Designing an antibody against mosquito PTRHD1

The target was the putative peptidyl-tRNA hydrolase PTRHD1 from Culicidae: MAAKLYMYIIVNGEIAKTWPKGALIAQCCHAVACTFHLYGSDSEYSEYFNDLDNMHKVVLEAPDATKLLGLGEALQQGDIKHKVWIEQPENIPTCIAVKPYRKEVVQKYVKKFKLLS

The starting antibody Fv had heavy (HC) and light (LC) chains, each numbered sequentially: VH: DVQLQESGPSLVKPSQTLSLTCSVTGDSITDYQWSWIRKFPGNRLEYMGYVNYDGSTYYNPSLKSRISITRDTSKNQYYLDLNSVTTEDTATYYCANMAQGYWGQGTLVTVSA VL: DIVLTQSPATLSVTPGNSVSLSCRASQSVGFRLHWYQQKSHESPRLLIKATIVRESGIPSRFSGSGSGTDFTLSINSVETEDFGMYFCQQTQQLPYTFGGGTKLEIK

Computed backbone of the complex, before any changes:
Amino acid sequence: MAAKLYMYIIVNGEIAKTWPKGALIAQCCHAVACTFHLYGSDSEYSEYFNDLDNMHKVVLEAPDATKLLGLGEALQQGDIKHKVWIEQPENIPTCIAVKPYRKEVVQKYVKKFKLLS
Amino acid sequence: DVQLQESGPSLVKPSQTLSLTCSVTGDSITDYQWSWIRKFPGNRLEYMGYVNYDGSTYYNPSLKSRISITRDTSKNQYYLDLNSVTTEDTATYYCANMAQGYWGQGTLVTVSA
Amino acid sequence: DIVLTQSPATLSVTPGNSVSLSCRASQSVGFRLHWYQQKSHESPRLLIKATIVRESGIPSRFSGSGSGTDFTLSINSVETEDFGMYFCQQTQQLPYTFGGGTKLEIK
């Protein structure tokens, strides 16, 4: 059987500490919905949705907006499909959602970030 | 430390194929994305294309019919072939991992009869 | 292709003064705008990535700002080693593109 697909979500740690929980969750929802809109025709999404009860996600924390933007650029230039969510009107990078991939494809980019707790 | 080094001929005749090698140390070319960029006389930079971690490639459409980027993972090298060159292809050619900020020193290739 | 227009083409400055270099994109690139320095006979050196992220080893007198289509590289108190070419680059969409450059020279 093929290895499982995961969506990585990386949150701006400064907003994770300072924003209400509902606002933080909405940011992640925005980014996830956007990645599906942009890349939902990719075969990984078809496979990811084959088992709707087991759509695995890993939620990580980047220290601040600078580290989050740096990660977004590394993903972009590695052709790792993702969305960096910029919250308006504040113009704040809040999170990144990565398209479903096998873990080993994305893990090298995110290995320095810890689980959001 | 990651290092990239271009090698190949410095002079190529028109209509021939320009072939360059990028030797990578300190990282595996099966990770990240590995690019070719060139700088023309007059300081114009052009992104030529890449080979990705999985071996997939992208070529700038302006070069698509003439460019090929390949790799040899056992040597940790990737290559540029540019066919049917003209004097307009005279440039300094760089290999790079731009996401990590690593660039080779560049190699000037002159196309002349 | 996304066209990046840098201005001015040449900027003459007395060391110690501050300058701003402009890069304008033909369409939005979000925050995916990067700044390089290139001195004679050297490879490009990444200064700032993703508009604001200063690379390791880059002096704090370099800073980036902007978003969307209008971007600025600022150099506070220019030093003699700062003279050379400066290029902006976008990675929002392929092919990635570079600006035409700004030459920073001694007045």

All structures were computed, and whether binding rose, fell or held steady was predicted rather than measured.

The first variant changed HC methionine 98 to valine and LC arginine 32 to lysine. The methionine had rested against target Gln77. The arginine had formed a salt bridge with target Glu73, lain against Gln76, and hydrogen-bonded to His82 and the Gly72 backbone. The modelled interface deteriorated sharply, and no reliable binding arrangement emerged. Lysine may have lacked arginine's spread of hydrogen-bond donors, though the valine could also have been responsible.

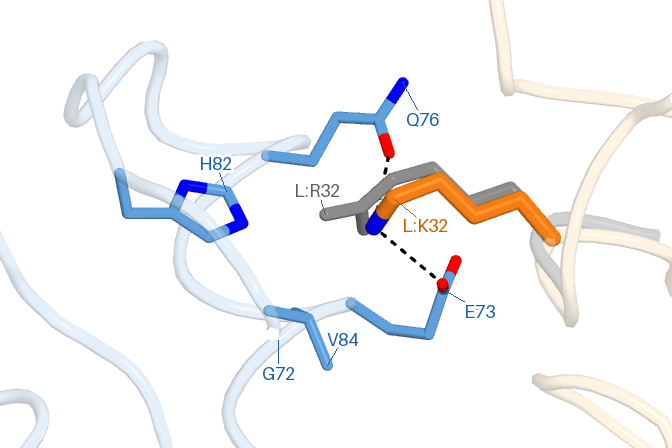
LC arginine 32 (gray, old) to lysine (orange, new), with target Gly72, Glu73, Gln76 and His82 in blue. Dashes in these pictures mark polar contacts in a single prediction; a bond that most other predictions lack is treated as absent in the text.

Next came LC tyrosine 96 to proline, replacing a ring that only grazed target Gln76 and Gln77. The modelled interface held steady, and the starting design remained the template. Proline made no lasting target contact, but there had probably been little to lose.

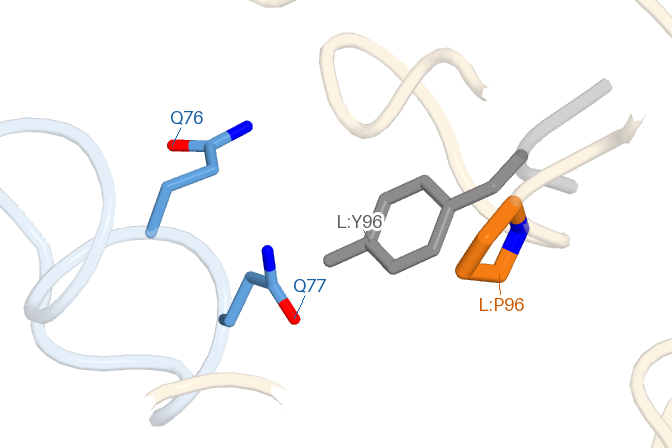
LC tyrosine 96 to proline, beside target Gln76 and Gln77.

HC alanine 99 to valine was paired with LC threonine 91 to serine. Both old residues touched target Gln77, and the threonine also hydrogen-bonded to Glu73 and, through its backbone, Gln76. The modelled interface was essentially unchanged, and neither replacement was kept. Serine preserved the threonine's contacts, presumably helped by their shared hydroxyl, while valine reached target Ala74 without evident benefit.

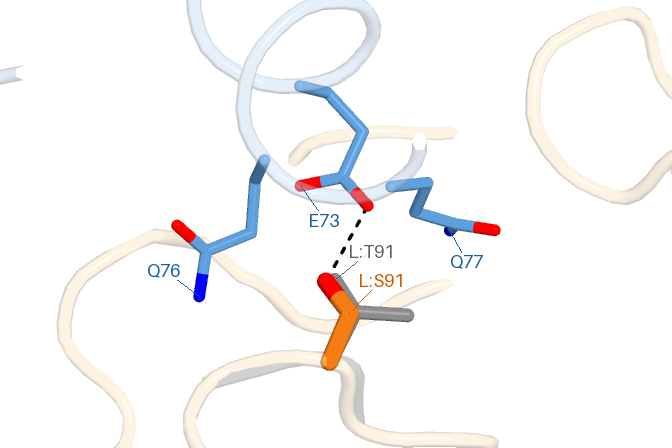
LC threonine 91 to serine, with target Glu73, Gln76 and Gln77.

Another variant changed LC phenylalanine 31 to aspartate and LC arginine 32 to tryptophan. The phenylalanine had lain against target Leu69, Ile86 and Asn91, beside the arginine's network around Glu73. A large deterioration of the modelled interface followed, and the antibody could not be placed with confidence. Either a charge beside hydrophobic residues or a bulky ring in a polar site might explain it.

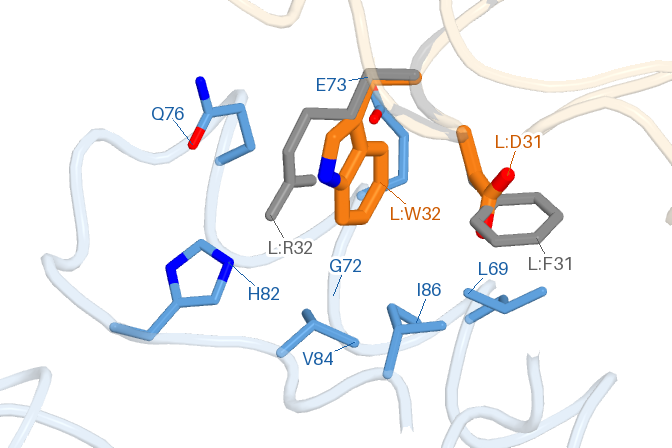
LC phenylalanine 31 to aspartate and arginine 32 to tryptophan, overlaid on the earlier pose near target Leu69, Glu73 and Ile86.

HC tyrosine 32 to tryptophan was then combined with LC threonine 91 to serine. The tyrosine had touched target Tyr109, and the threonine Glu73, Gln76 and Gln77. The modelled interface improved, and this variant became the template. Serine kept the threonine's contacts, while tryptophan spanned target Lys108 and Tyr109. LC Phe31 also traded target Ile86 and Asn91 for Val84. The broader ring may have covered the target helix better, although neither replacement was tested alone.

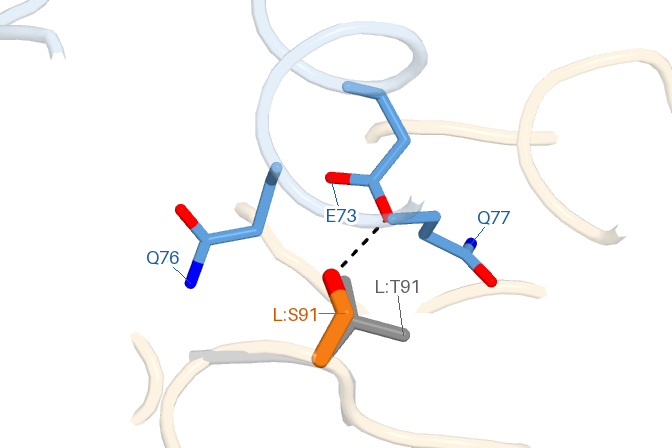
LC threonine 91 to serine, facing target Glu73, Gln76 and Gln77.

The following variant changed HC aspartate 31 to leucine, LC arginine 32 to alanine and LC alanine 50 to asparagine. The aspartate and arginine had formed salt bridges with target Lys108 and Glu73 respectively, and the alanine had touched Leu69. The modelled interface deteriorated severely, leaving no trustworthy pose. Removing charge pairs while putting a polar group beside a leucine was plausibly too disruptive.

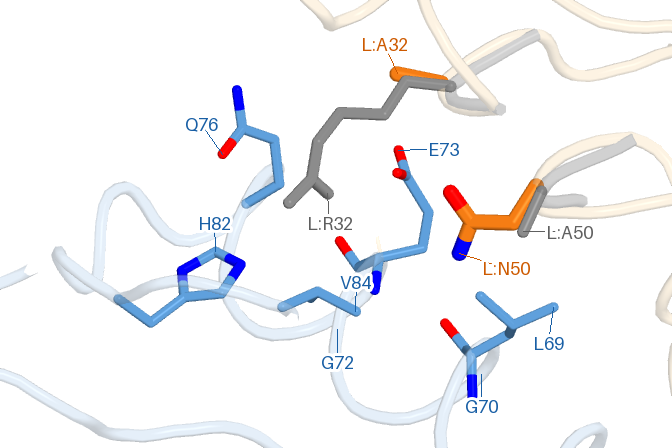
LC arginine 32 to alanine and alanine 50 to asparagine, overlaid on the earlier pose near target Leu69, Glu73 and His82.

HC aspartate 31 to glycine, made alone, addressed the residue paired with target Lys108. The modelled interface stayed about level, and the template was retained. Glycine hardly reached the lysine, but HC Asp27 took over the salt bridge, which probably compensated.

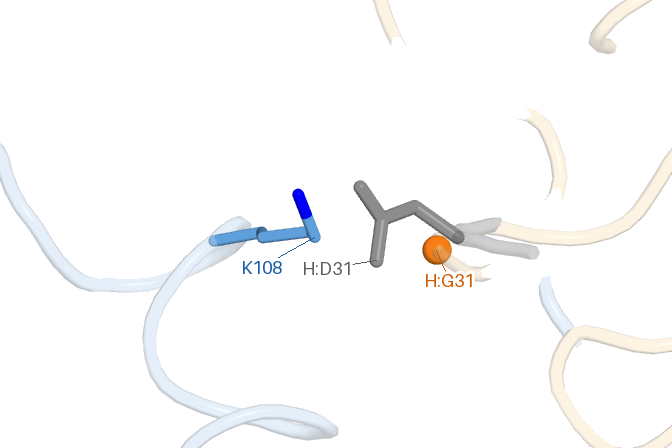
HC aspartate 31 to glycine, near target Lys108.

HC glutamine 33 to leucine replaced a side chain that, in this template, sat against target Gly78. The modelled interface improved, and leucine was carried forward. It covered target Gly78 and Asp79, while LC Val53 gained contact with target Gly70. A medium-sized nonpolar side chain apparently fitted this loop, where glycine leaves the backbone accessible.

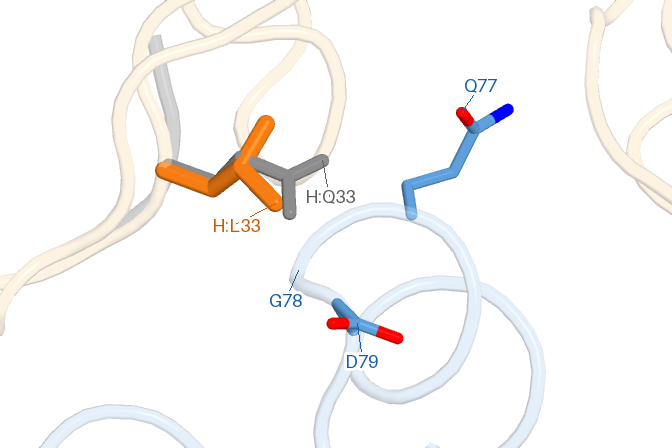
HC glutamine 33 to leucine, with target Gln77, Gly78 and Asp79.

LC phenylalanine 31 to tryptophan came with LC tyrosine 96 to histidine. The phenylalanine had touched target Leu69 and Val84, and the tyrosine by now hydrogen-bonded to the Gln76 backbone. The modelled interface neither improved nor deteriorated appreciably, so the template stood. Tryptophan added target Ile86, and histidine leaned on Gln77. The antibody shifted, exchanging HC contacts with target Lys108 for salt bridges to Lys111 and Lys112, so gains and losses may have cancelled.

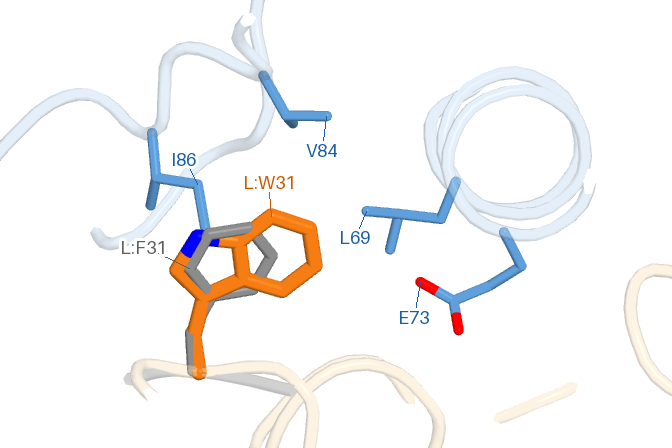
LC phenylalanine 31 to tryptophan near target Leu69, Val84 and Ile86, with the old binder overlaid on the new pose.

Next were HC tryptophan 32 to tyrosine, LC arginine 32 to tyrosine and LC isoleucine 52 to lysine. On the target, the tryptophan had covered Lys108 and Tyr109, the arginine had engaged Glu73 and its neighbours, and the isoleucine had touched Leu69. The modelled interface deteriorated. HC Tyr32 kept the tryptophan's partners. LC Tyr32 lay against target Glu73 and Gln76 and bonded to His82, without the salt bridge or Gly72 bond. Lysine scarcely reached Leu69, making lost hydrophobic contact one possible cause.

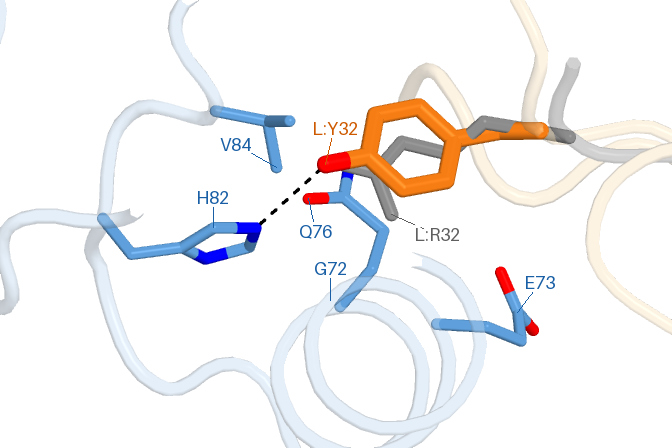
LC arginine 32 to tyrosine, among target Gly72, Glu73, Gln76 and His82.

HC asparagine 52 to alanine and HC tyrosine 53 to phenylalanine accompanied LC arginine 32 to histidine. The asparagine had skimmed target Gly78 and Asp79, the tyrosine had touched Val105, and the arginine had held its network around Glu73. Here the modelled interface deteriorated greatly. Alanine made no stable contact, and phenylalanine only brushed Val105. Histidine bonded to Glu73 and touched Gln76 but missed Gly72 and His82, perhaps being too short.

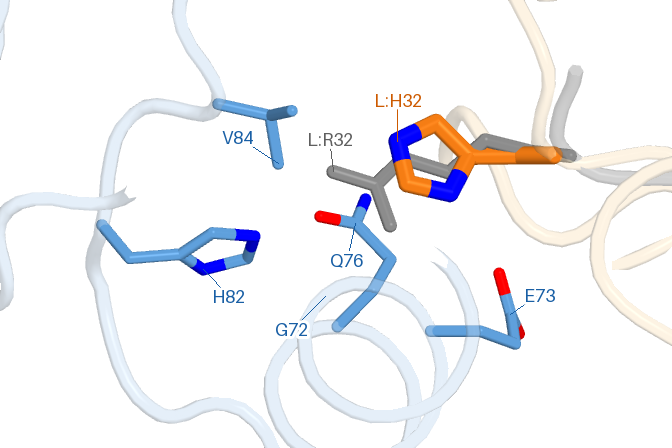
LC arginine 32 to histidine, among target Gly72, Glu73, Gln76 and His82.

HC leucine 33 to glutamate revisited the residue covering target Gly78 and Asp79. The modelled interface deteriorated steeply. Glutamate lay against target Gln77 instead, and HC Trp32, Met98 and Ala99 lost contact with target Lys108, Gln77 and Ala74 respectively. Repulsion from the acidic Asp79 was a likely cause.

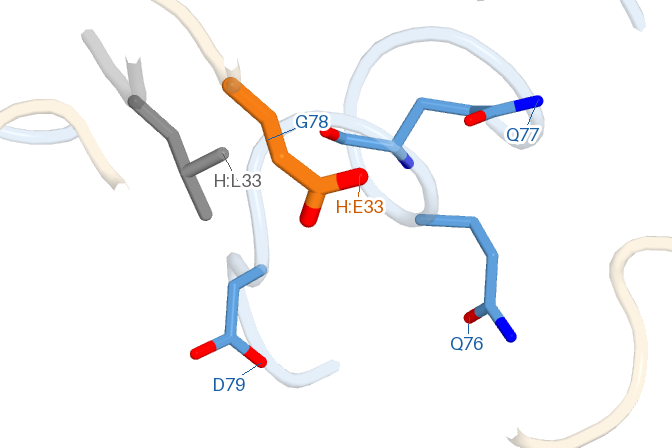
HC leucine 33 to glutamate, beside target Gln77, Gly78 and Asp79.

LC arginine 32 to tyrosine was then paired with LC tyrosine 96 to arginine. The old arginine had engaged target Gly72, Glu73, Gln76 and His82, and the old tyrosine the Gln76 backbone. The modelled interface improved, and both replacements entered the template. LC Tyr32 rested on target Glu73 and Gln76 and bonded to His82, LC Arg96 kept the backbone bond, and LC Ser91 gained contact with target Gln77. These contacts did not clearly explain the gain, but they suggested that the Glu73 salt bridge was dispensable.

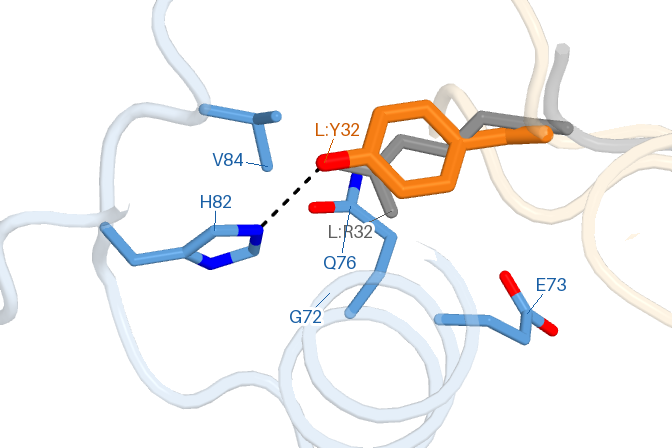
LC arginine 32 to tyrosine, with target Gly72, Glu73, Gln76 and His82.

Another variant combined HC asparagine 52 to lysine, HC methionine 98 to leucine and LC leucine 94 to lysine. The asparagine had grazed target Gly78, the methionine had touched Gln77, and the leucine had lacked a regular partner. The modelled interface improved, giving a new template. Both lysines formed salt bridges with target Asp79, HC Leu98 stayed against target Gln77, and LC Arg96 gained hydrogen bonds to that glutamine. Positive charge around the acidic loop was a plausible reason, though the replacements were not separated.

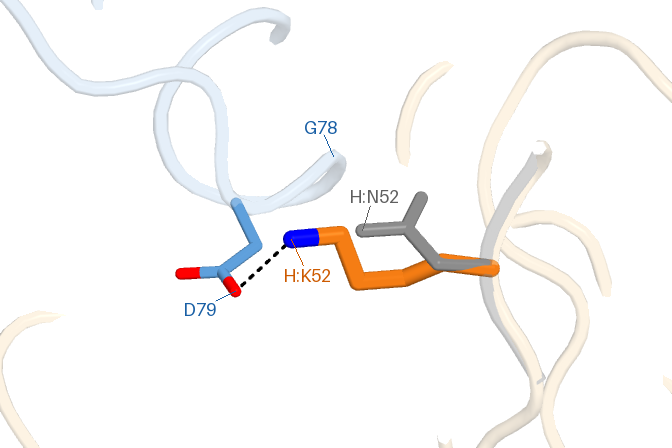
HC asparagine 52 to lysine, near target Gly78 and Asp79.

HC leucine 33 to arginine came with LC serine 91 to isoleucine. The leucine had covered target Gly78 and Asp79, and the serine had hydrogen-bonded to Glu73 and Gln76. The modelled interface deteriorated badly. Arginine bonded to the target's Gln77 backbone and paired with Asp79, but isoleucine lost the Glu73 bond, and HC Asp31 and Trp32 parted from target Lys108. Extra bulk or the missing hydroxyl may have outweighed the new salt bridge.

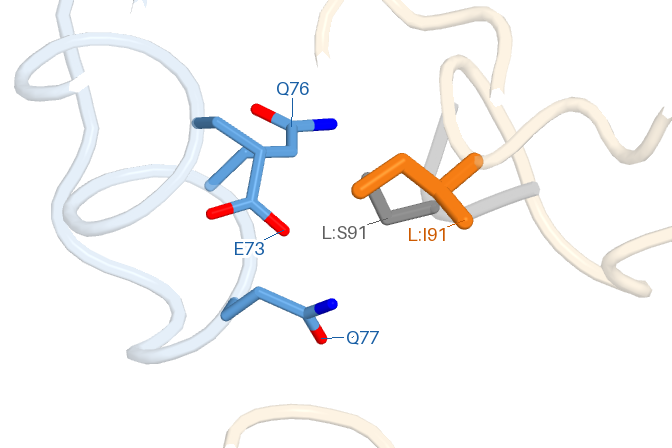
LC serine 91 to isoleucine, with target Glu73, Gln76 and Gln77.

HC leucine 33 to phenylalanine was combined with LC lysine 94 to histidine and LC arginine 96 to lysine. On the target, the leucine had covered Gly78 and Asp79, the lysine had paired with Asp79, and the arginine had bonded to Gln76 and Gln77. The modelled interface deteriorated by a wide margin. Phenylalanine kept the leucine's partners, histidine hydrogen-bonded to Asp79, and the new lysine held Gln77 but not Gln76. HC Lys52 also left target Asp79, so losing the salt bridges there probably mattered.

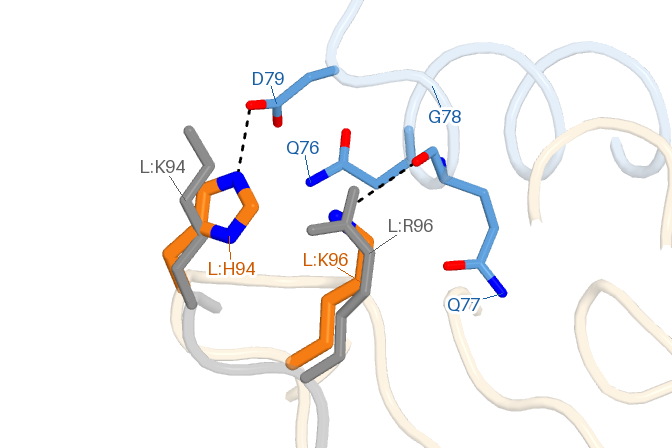
LC lysine 94 to histidine and arginine 96 to lysine, near target Gln76, Gln77 and Asp79.

The best design carried HC Trp32, Leu33, Lys52 and Leu98 with LC Tyr32, Ser91, Lys94 and Arg96. Its interface was confidently modelled and greatly improved over the start: VH: DVQLQESGPSLVKPSQTLSLTCSVTGDSITDWLWSWIRKFPGNRLEYMGYVKYDGSTYYNPSLKSRISITRDTSKNQYYLDLNSVTTEDTATYYCANLAQGYWGQGTLVTVSA VL: DIVLTQSPATLSVTPGNSVSLSCRASQSVGFYLHWYQQKSHESPRLLIKATIVRESGIPSRFSGSGSGTDFTLSINSVETEDFGMYFCQQSQQKPRTFGGGTKLEIK

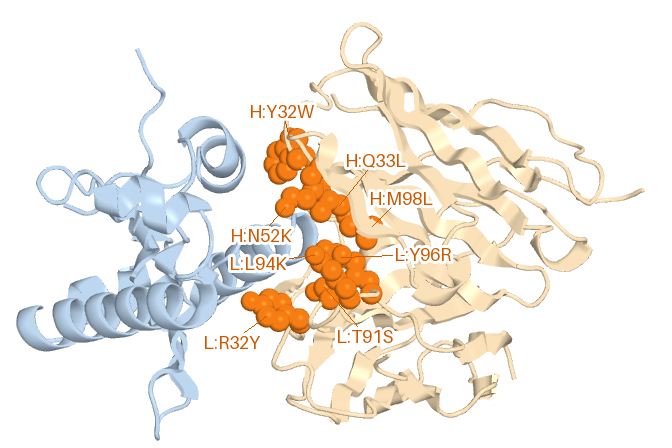
The final complex, with the target pale blue, the binder pale orange and the replaced side chains as orange spheres.

Overall, the predictions favored hydrogen bonding to the target helix bearing Glu73, Gln76 and Gln77, supplied by LC His34, a small hydroxyl residue at LC 91 and arginine at LC 96. At LC 32 they accepted arginine or tyrosine, both of which reached target His82. At the target's Gly78 and Asp79 loop they preferred leucine at HC 33, with lysines at HC 52 and LC 94. Nonpolar LC Phe31, Ala50 and Ile52 covered target Leu69, while an aromatic ring at HC 32 lay against target Lys108 and Tyr109.

The clearest thing to avoid was an acid at HC 33. Less certainly, because these replacements came in combinations, the predictions disfavored larger residues at HC 33 or LC 91, polar groups facing target Leu69, and lysine, histidine, alanine or tryptophan at LC 32.